The binder covered a surface of a bacterial DinB-like domain-containing protein where helices bearing aliphatic and histidine side chains meet loops rich in aromatic residues and proline.

Target sequence: MTTSPDAVRAHLVRLLEWEDAHVSLEQAVAGLPADRRGARVAGFPHSPWELLEHIRIAQADILEYCTSPTYVHTRRWPEDYWPAAAAPPSDAAWADTLERCRADRRALQALATTVEDLGRPVPTGAPDHTYLRAFLLAADHAAYHVGQLVAVRRALGAWPT

Starting binder sequence: MDVEKLTLEEIMAEMREIVELYRRGEGNEATDALFNALMDEYSKKRKENGLPGVSILDIIQII

Co-folded model of the target and the binder:
């Protein structure tokens, strides 16, 4: 019998890739023209750029929480969890944000396979802030906003057919 | 509201109420300020008791 922890870790790695059930982050942003990255649709307050950068910020915060022995939460709501502007400041910022999401995802995936006990708290964590919970929430939060990103792109007429 | 007089449990209850306001689309600058004040007091009280302060996992429901 294979152990439940091996299967759980494999599932976490797949889930953090955001491609188990639905489109991945990469698929959600692929091919979006530069002039649509800062566009908003009626009835929804966030552009594709705002959603992408929001995903990055939250994921980076969770990764820091999982890895830093001196974690201190200093971000203010809402301004430190969203970019200042609807559009990326440059094409390079868009690409860099995506690459930073990918790098931090790889770090979370590596941690999901290497931590000795998924059920223990992160280094500075409250007792119920386990590694497992942190990884699940990183994937859950990202998938939620990836869904919004796809919906915004469809409403903009900027989703591939 | 004087957040310094609340217990840790009461602070979390107030933060959850604000999360529900955001989910209904009723958030504003006043709820932002109150949420940040509650986060600060929560973190302070936890540290006074030798516990970790506030983290991303405490607020993930609204971000």
């Amino acid at each position: 019998m294979t152990t439940s922890p091996d299967a759980v870790r494999a599932h976490l790695v797949r889930l953090l890739e955001w491609e188990d059930a639905h489109v991945s982050l990469e698929q959600a942003v692929a091919g979006l023209p530069a002039d649509r990255r800062g566009a908003r649709v009626a009835g929804f307050p966030h552009s594709p750029w705002e959603l992408l950068e929001h995903i990055r910020i939250a994921q980076a915060d969770i990764l820091e929480y999982c890895t830093s022995p001196t974690y201190v939460h200093t971000r203010r709501w809402p301004e430190d969890y969203w970019p200042a502007a609807a559009a990326p400041p440059s094409d390079a910022a868009w690409a860099d944000t995506l690459e930073r999401c990918r790098a931090d995802r790889r770090a979370l995936q590596a941690l999901a396979t290497t931590v000795e006990d998924l059920g223990r708290p992160v280094p500075t964590g409250a007792p119920d802030h386990t590694y497992l919970r942190a990884f699940l929430l990183a994937a859950d939060h990202a998938a939620y906003h990836v869904g919004q990103l796809v919906a915004v792109r469809r409403a903009l007429g900027a989703w591939p057919t | 509201m004087d957040v310094e007089k609340l217990t840790l449990e009461e602070i979390m209850a107030e933060m959850r109420e604000i999360v529900e306001l955001y989910r209904r689309g009723e958030g504003n600058e006043a709820t932002d300020a109150l949420f940040n004040a509650l986060m600060d007091e929560y973190s302070k009280k936890r540290k006074e008791n030798g516990l970790p302060g506030v983290s991303i996992l405490d607020i993930i429901q609204i971000i």

In the starting model of this 63-residue minibinder, two helices lay against the target loop carrying Arg76, Trp77 and Pro78. The binder's C-terminal tail ran past the target's Tyr65, Tyr81, Leu137 and His141.

All structures, and all effects on binding, were computed rather than measured. Each mutant was built on and compared with the baseline, the best design up to that point. Mutations always refer to the binder.

## Mutant 1

R46V, P52I and V54M were predicted to impair binding severely. In the binder, Arg46 of the second helix had only grazed the target's Ala126, while Pro52 and Val54 in the tail had rested on target residues 124–126 and His73, respectively. No reliable pose emerged. Losing the rigid proline may have loosened the tail.

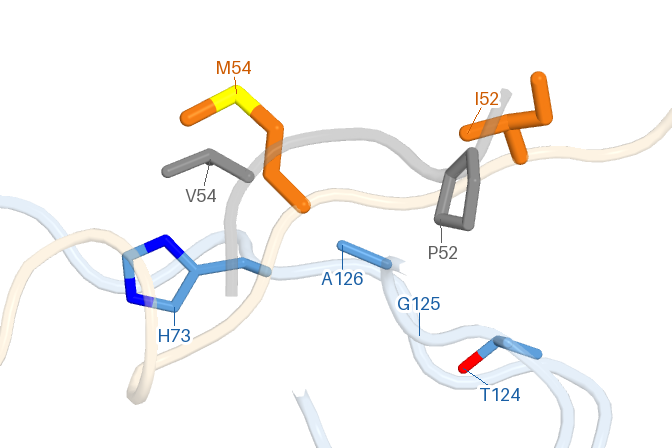
V54M and P52I with target His73 and residues 124–126; old side chains are gray, new ones orange and target residues blue. Dashes in these pictures mark polar contacts in a single prediction; some don't hold up in repeat predictions, and the text doesn't count them.

## Mutant 2

M39S, V54T, I56V and I60Q were also predicted to impair binding sharply, leaving the pose uncertain. The binder's Met39 and Val54 had lain near target His73, Ile56 against target Asp61, Ile62, Tyr65 and Tyr81, and Ile60 against target Leu137 and His141. Each replacement was smaller or more polar, which probably weakened hydrophobic packing.

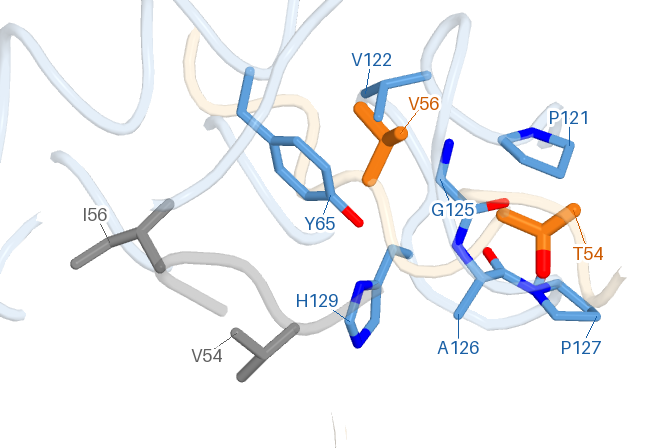
I56V and V54T laid onto the baseline pose, with target Tyr65, Ala126 and His129.

## Mutant 3

With I56F and I60N, binding was predicted to be heavily impaired, and the binder could not be placed reliably. Both tail isoleucines had covered largely nonpolar target side chains. Phenylalanine may have fitted poorly beside target Tyr65, while asparagine offered little hydrophobic surface to target Leu137.

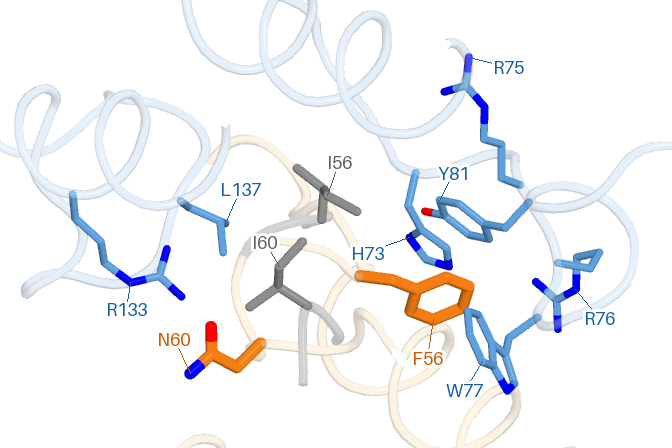
I56F and I60N with target His73, Trp77, Tyr81 and Leu137.

## Mutant 4

The combination of N36Q, I56V, I59Y and I63L was predicted to impair binding greatly. From the second helix, binder Asn36 had hydrogen-bonded to the backbone of target Trp77, and all the replaced isoleucines had touched target Tyr81. Reshaping them together plausibly spoiled the fit, but no dependable pose was available to show how.

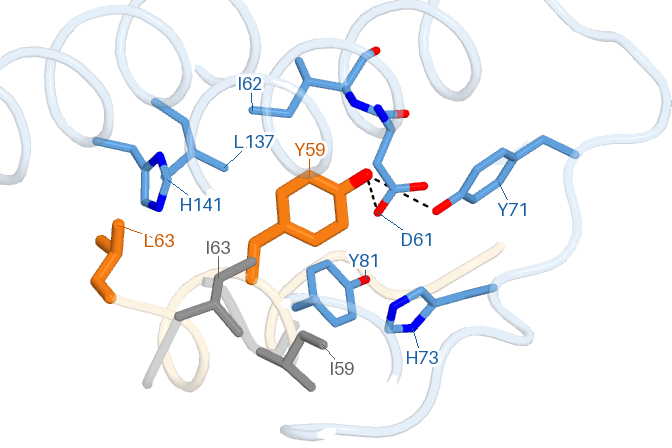
I63L and I59Y with target Tyr71, Tyr81 and His141.

## Mutant 5

Y22H, R46K and G53P were predicted to improve binding greatly and became part of the baseline. In the binder's first helix, Tyr22 had packed on and hydrogen-bonded to target Trp77. The smaller His22 packed against target His46, Trp77 and Trp82 and hydrogen-bonded to His46, while binder Val19 also reached Trp77.

Binder Lys46 and Pro53 made no stable target contact, although proline may have stiffened the tail. The gain could not be assigned to any one mutation.

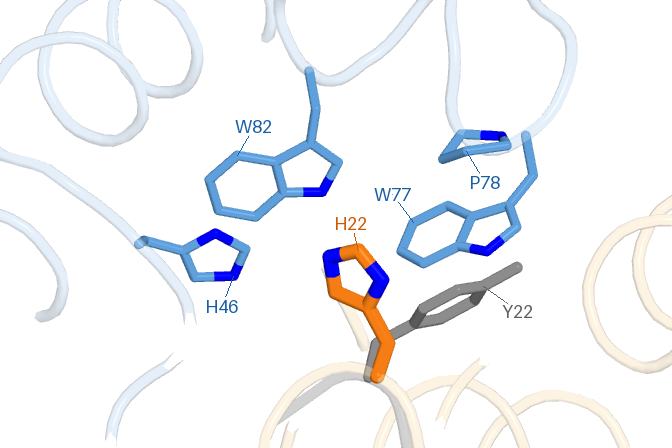
Y22H with target His46, Trp77 and Trp82, the old binder laid onto the new pose.

## Mutant 6

L57F with I60V was predicted to impair binding. In the tail, Phe57 kept leucine's contacts with target Tyr65, His129, Ala134 and Leu137 and added Arg133. However, the shorter Val60 no longer reached target Ile62, and binder Ser55 lost its hydrogen bond to target His129. The larger ring apparently did not make up for these losses.

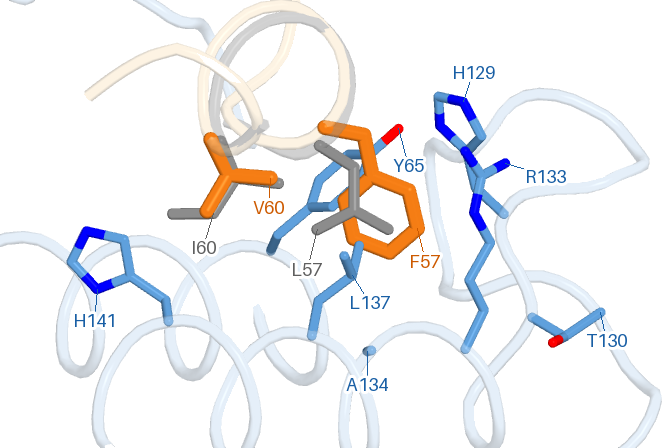
L57F and I60V with target Tyr65, His129, Leu137 and His141.

## Mutant 7

L8K and E17A were predicted to improve binding and were carried forward. Neither position in the first helix contacted the target steadily, before or after. Elsewhere, binder Met39 settled on target His73 and binder Asp58 hydrogen-bonded to target His129, while binder His22 and Asp32 lost some contacts. Any benefit was presumably indirect, perhaps through alanine's preference for helices.

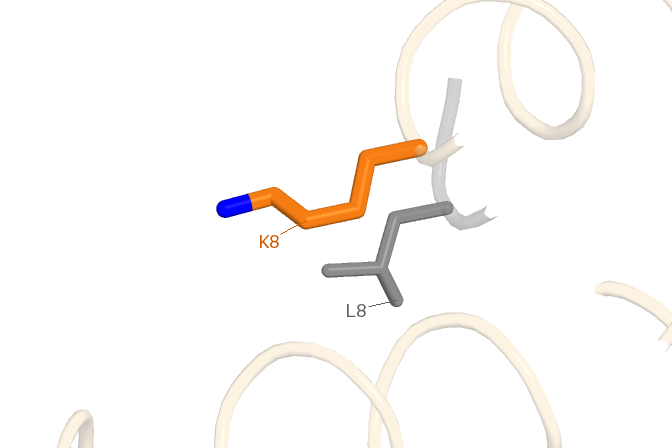
L8K, with no target residue close enough to draw.

## Mutant 8

Together, K46H, P52F and L57Y were predicted to impair binding markedly. Binder His46 stayed clear of the target, and Phe52 spread across target residues 125–127. Binder Tyr57 hydrogen-bonded to target Asp61 but gave up leucine's contacts with His129 and Ala134. Binder Val54, Ser55 and Ile60 also lost contacts, suggesting that the bulky rings displaced the tail.

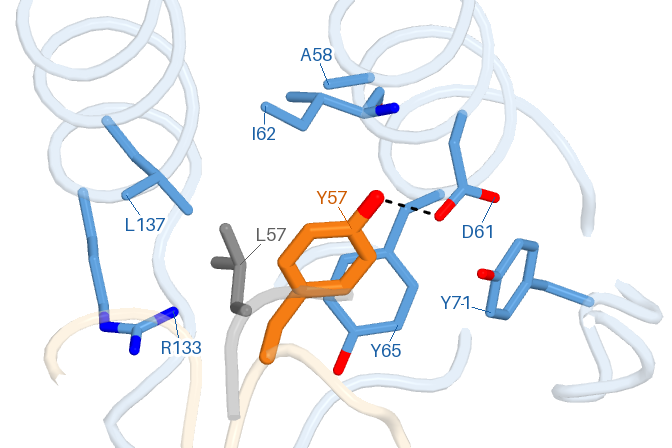
L57Y with target Asp61, Ile62, Tyr65 and Leu137.

## Mutant 9

D32T, F35L, D58N and I59V were predicted to impair binding severely and gave no trustworthy pose. Binder Asp32 and Phe35 had packed on target Pro78 and Trp77, respectively. In the tail, Asp58 had hydrogen-bonded to target His129 and Ile59 had touched target Tyr81. Smaller side chains at positions 35 and 59 may have left those aromatic rings poorly covered.

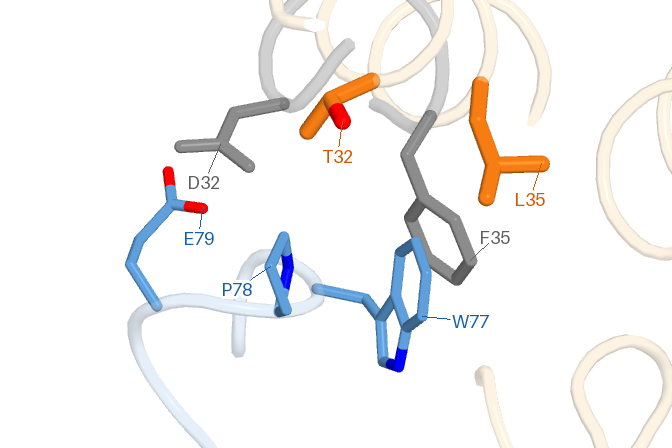
D32T and F35L with target Trp77 and Pro78.

## Mutant 10

The reversions K8L, A17E and H22Y were predicted to impair binding. Binder positions 8 and 17 remained out of contact. Tyr22 touched target His46, Trp77, Pro78 and Trp82, where histidine had by then touched only Trp77, but binder Asp58 lost its hydrogen bond to target His129. Wider contact at position 22 thus did not guarantee a better design.

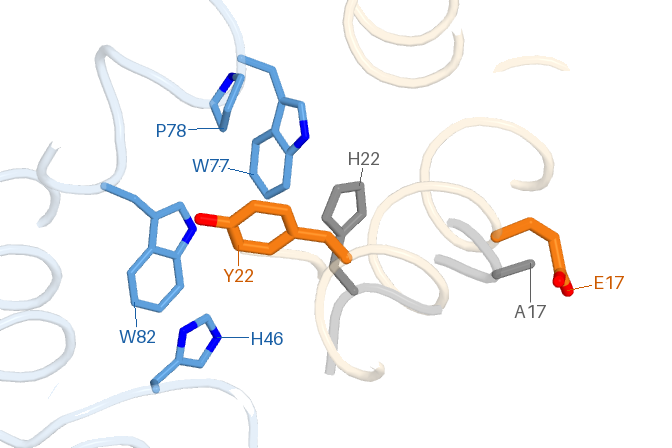
H22Y and A17E with target His46, Trp77, Pro78 and Trp82.

## Mutant 11

E4K and E48A were predicted to leave binding essentially unchanged, so the baseline stood. These positions, near the binder's N-terminus and in its second helix, had no lasting target contact in either form. The shift in charge seemed to matter little there.

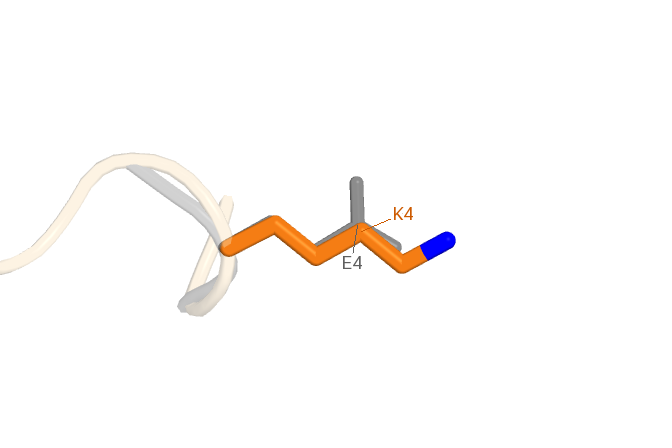
E4K, with no target residue within drawing range.

## Mutant 12

For D40S and L57K, the prediction was strongly impaired binding, without a reliable pose. Serine could not reproduce the salt bridge from binder Asp40 to target Arg76. Lysine brought a positive charge to a site lined by target Tyr65, Ala134 and Leu137, probably a poor substitute for the nonpolar leucine.

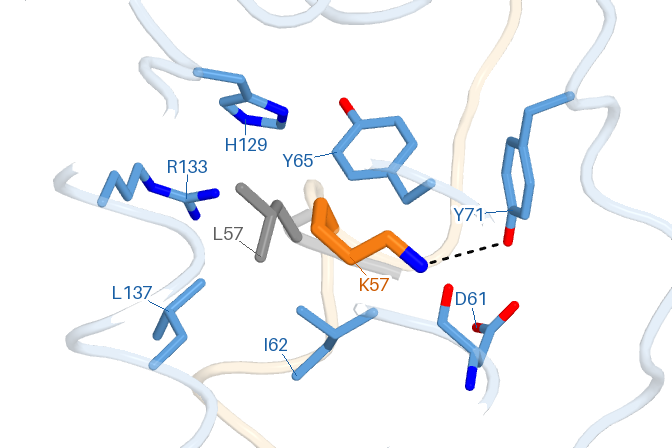
L57K with target Tyr65, His129, Arg133 and Leu137.

## Mutant 13

E4K, D32S, K47I and E48A were predicted to improve binding and entered the baseline. Only position 32 met the target, where serine skimmed Trp77 and Pro78 in place of aspartate's packing on Pro78. Binder Ile18, Arg23 and Ile59 gained contacts with target Trp77, Pro45 and His73, respectively, while binder Ile63 lost backbone hydrogen bonds to target His54 and His145.

Since E4K and E48A had appeared neutral as a pair, the gain probably involved D32S, K47I or both.

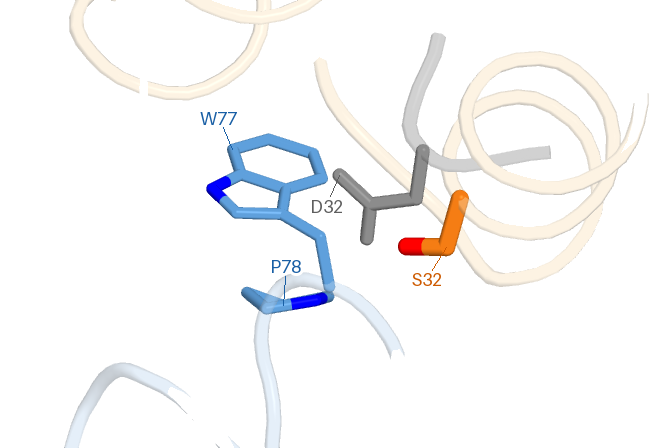
D32S with target Trp77 and Pro78.

## Mutant 14

N36A, L51Y and I56K were predicted to impair binding drastically, and the pose became uncertain. Binder Leu51 had merely brushed target Pro127, so the other mutations were the likelier causes. Alanine lacked the amide with which binder Asn36 had bonded to the target's Trp77 backbone, and lysine put a charge where binder Ile56 had packed on target Ile62 and Tyr65.

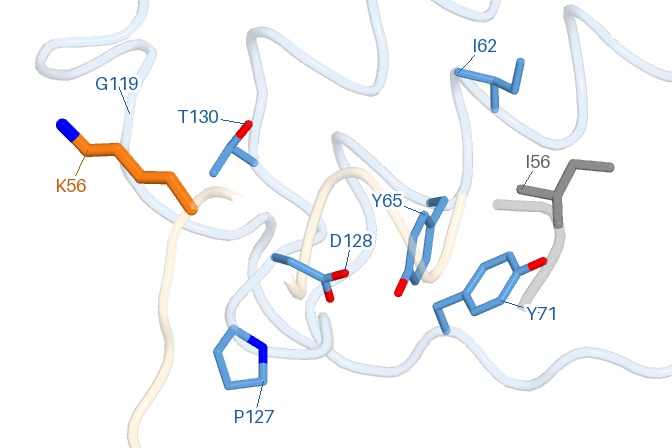
I56K laid onto the baseline pose, with target Ile62, Tyr65 and Tyr71.

## Mutant 15

Binding was predicted to be greatly impaired by V19L, F35W, D40Y and D58S. Binder Val19 and Phe35 had both packed on target Trp77, and larger side chains may have crowded it. Tyrosine removed the charge that paired with target Arg76, whereas binder Asp58 had hardly touched target His129. No dependable pose was obtained to check these ideas.

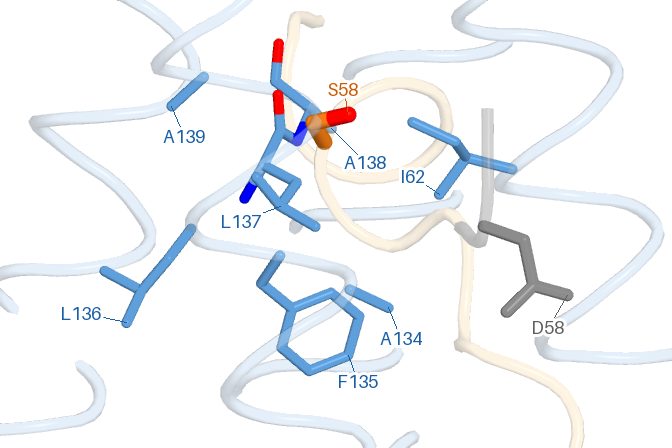
D58S laid onto the baseline pose, with target Ile62, Ala134 and Leu137.

## Mutant 16

F35Y, N36Q, M39K and I63L were predicted to impair binding substantially. Binder Tyr35 and Gln36 kept their predecessors' contacts, and Lys39 added hydrogen bonds to target His73 and the Arg75 backbone. At the binder's C-terminus, Leu63 traded backbone hydrogen bonds with target Trp77 and Trp82 for one with His54.

Binder Asp40 lost its salt bridge, and binder Ile18 and Val54 left target Trp77 and His73. Those losses may have outweighed the new bonds.

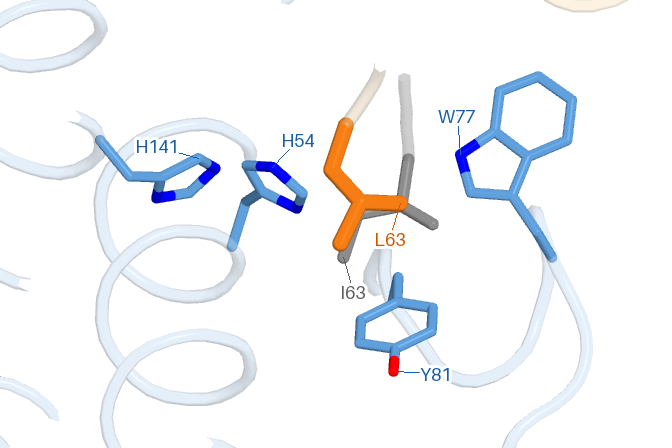
I63L with target His54, Trp77, Tyr81 and His141.

## Mutant 17

F35Y, N36H, L57F and D58F were predicted to impair binding heavily, with no credible pose. The first pair altered the helix face against target Arg76 and Trp77, and the second put adjacent rings in the tail near target His129. The added bulk may have been difficult to accommodate.

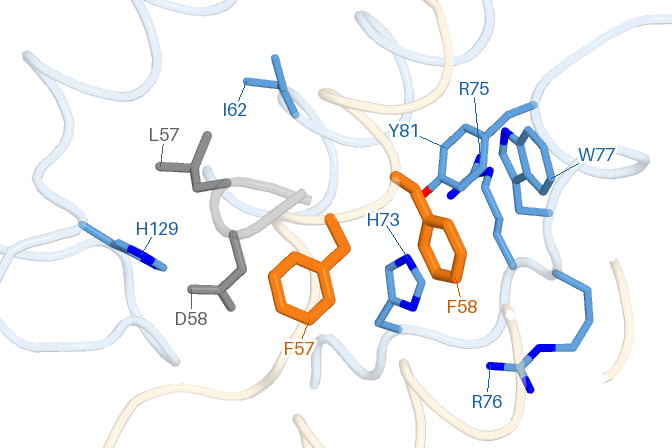
L57F and D58F laid onto the baseline pose, with target His73, Trp77, Tyr81 and His129.

## Mutant 18

S32D, F35D, I56A and L57Q were likewise predicted to impair binding severely, leaving the binder's placement unresolved. Aspartate at position 32 had been tolerated earlier. The other mutations stripped hydrophobic side chains from target Trp77 and the patch around Tyr65, which seemed the more probable explanation.

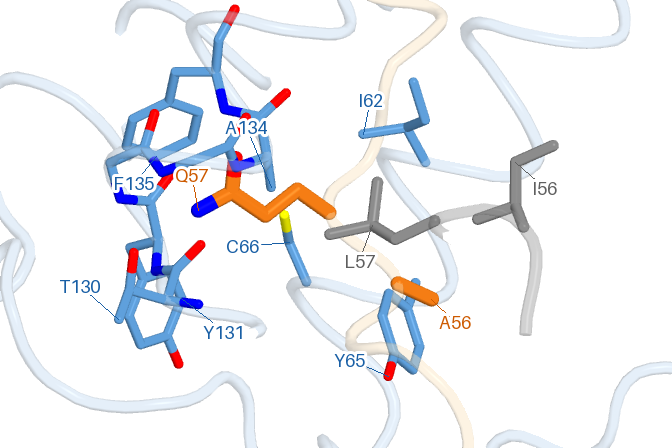
I56A and L57Q laid onto the baseline pose, with target Ile62, Tyr65 and Ala134.

## Mutant 19

D40E, L51K and S55Q were predicted to impair binding. Binder Glu40 kept its charge but lost the salt bridge to target Arg76, suggesting that side-chain length mattered. Binder Lys51 lost a marginal contact with target Pro127. Binder Gln55 retained serine's hydrogen bond to target Tyr65 but exchanged the bond to His129 for one to the Thr124 backbone. Binder Ile18 also left target Trp77.

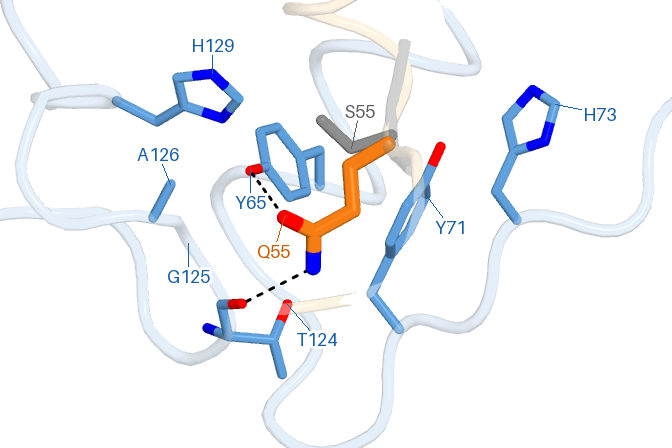
S55Q with target Tyr65, Tyr71, Thr124 and His129.

## Final design and target preferences

Mutant 13 was the best overall, with a confidently modelled interface and binding predicted to be much improved over the start. It carried E4K, L8K, E17A, Y22H, D32S, R46K, K47I, E48A and G53P.

Final binder sequence: MDVKKLTKEEIMAEMRAIVELHRRGEGNEATSALFNALMDEYSKKKIANGLPPVSILDIIQII

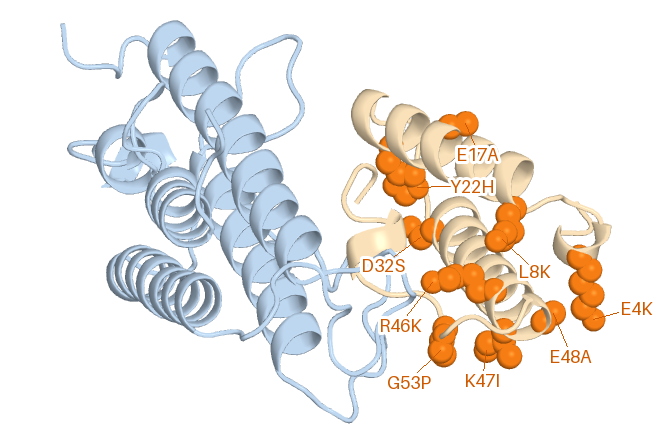
The final complex, with the target pale blue, the binder pale orange and side chains that differ from the start as orange spheres.

Because mutations came in groups, the preferences at single positions remained inferences. On the binder's helices, the predictions favored surrounding target Trp77 with nonpolar and aromatic side chains: Ile18, Val19, His22 and Phe35. They also favored Asn36 bonding to that tryptophan's backbone, Met39 against target His73, and the short, acidic Asp40 paired with target Arg76.

In the binder's tail, the predictions favored Pro52 against target Ala126, Val54 against target His73, and a small hydroxyl at Ser55 bonding to target Tyr65 and His129. Branched aliphatic side chains at Ile56, Leu57, Ile59, Ile60 and Ile63 covered the surface formed by target Ile62, Tyr65, Tyr81, Leu137 and His141. Every mutant that altered one of these aliphatic residues was predicted to impair binding. The models therefore favored keeping their size and shape, avoiding charged, polar or aromatic replacements, and varying the edge of the interface or positions outside it instead.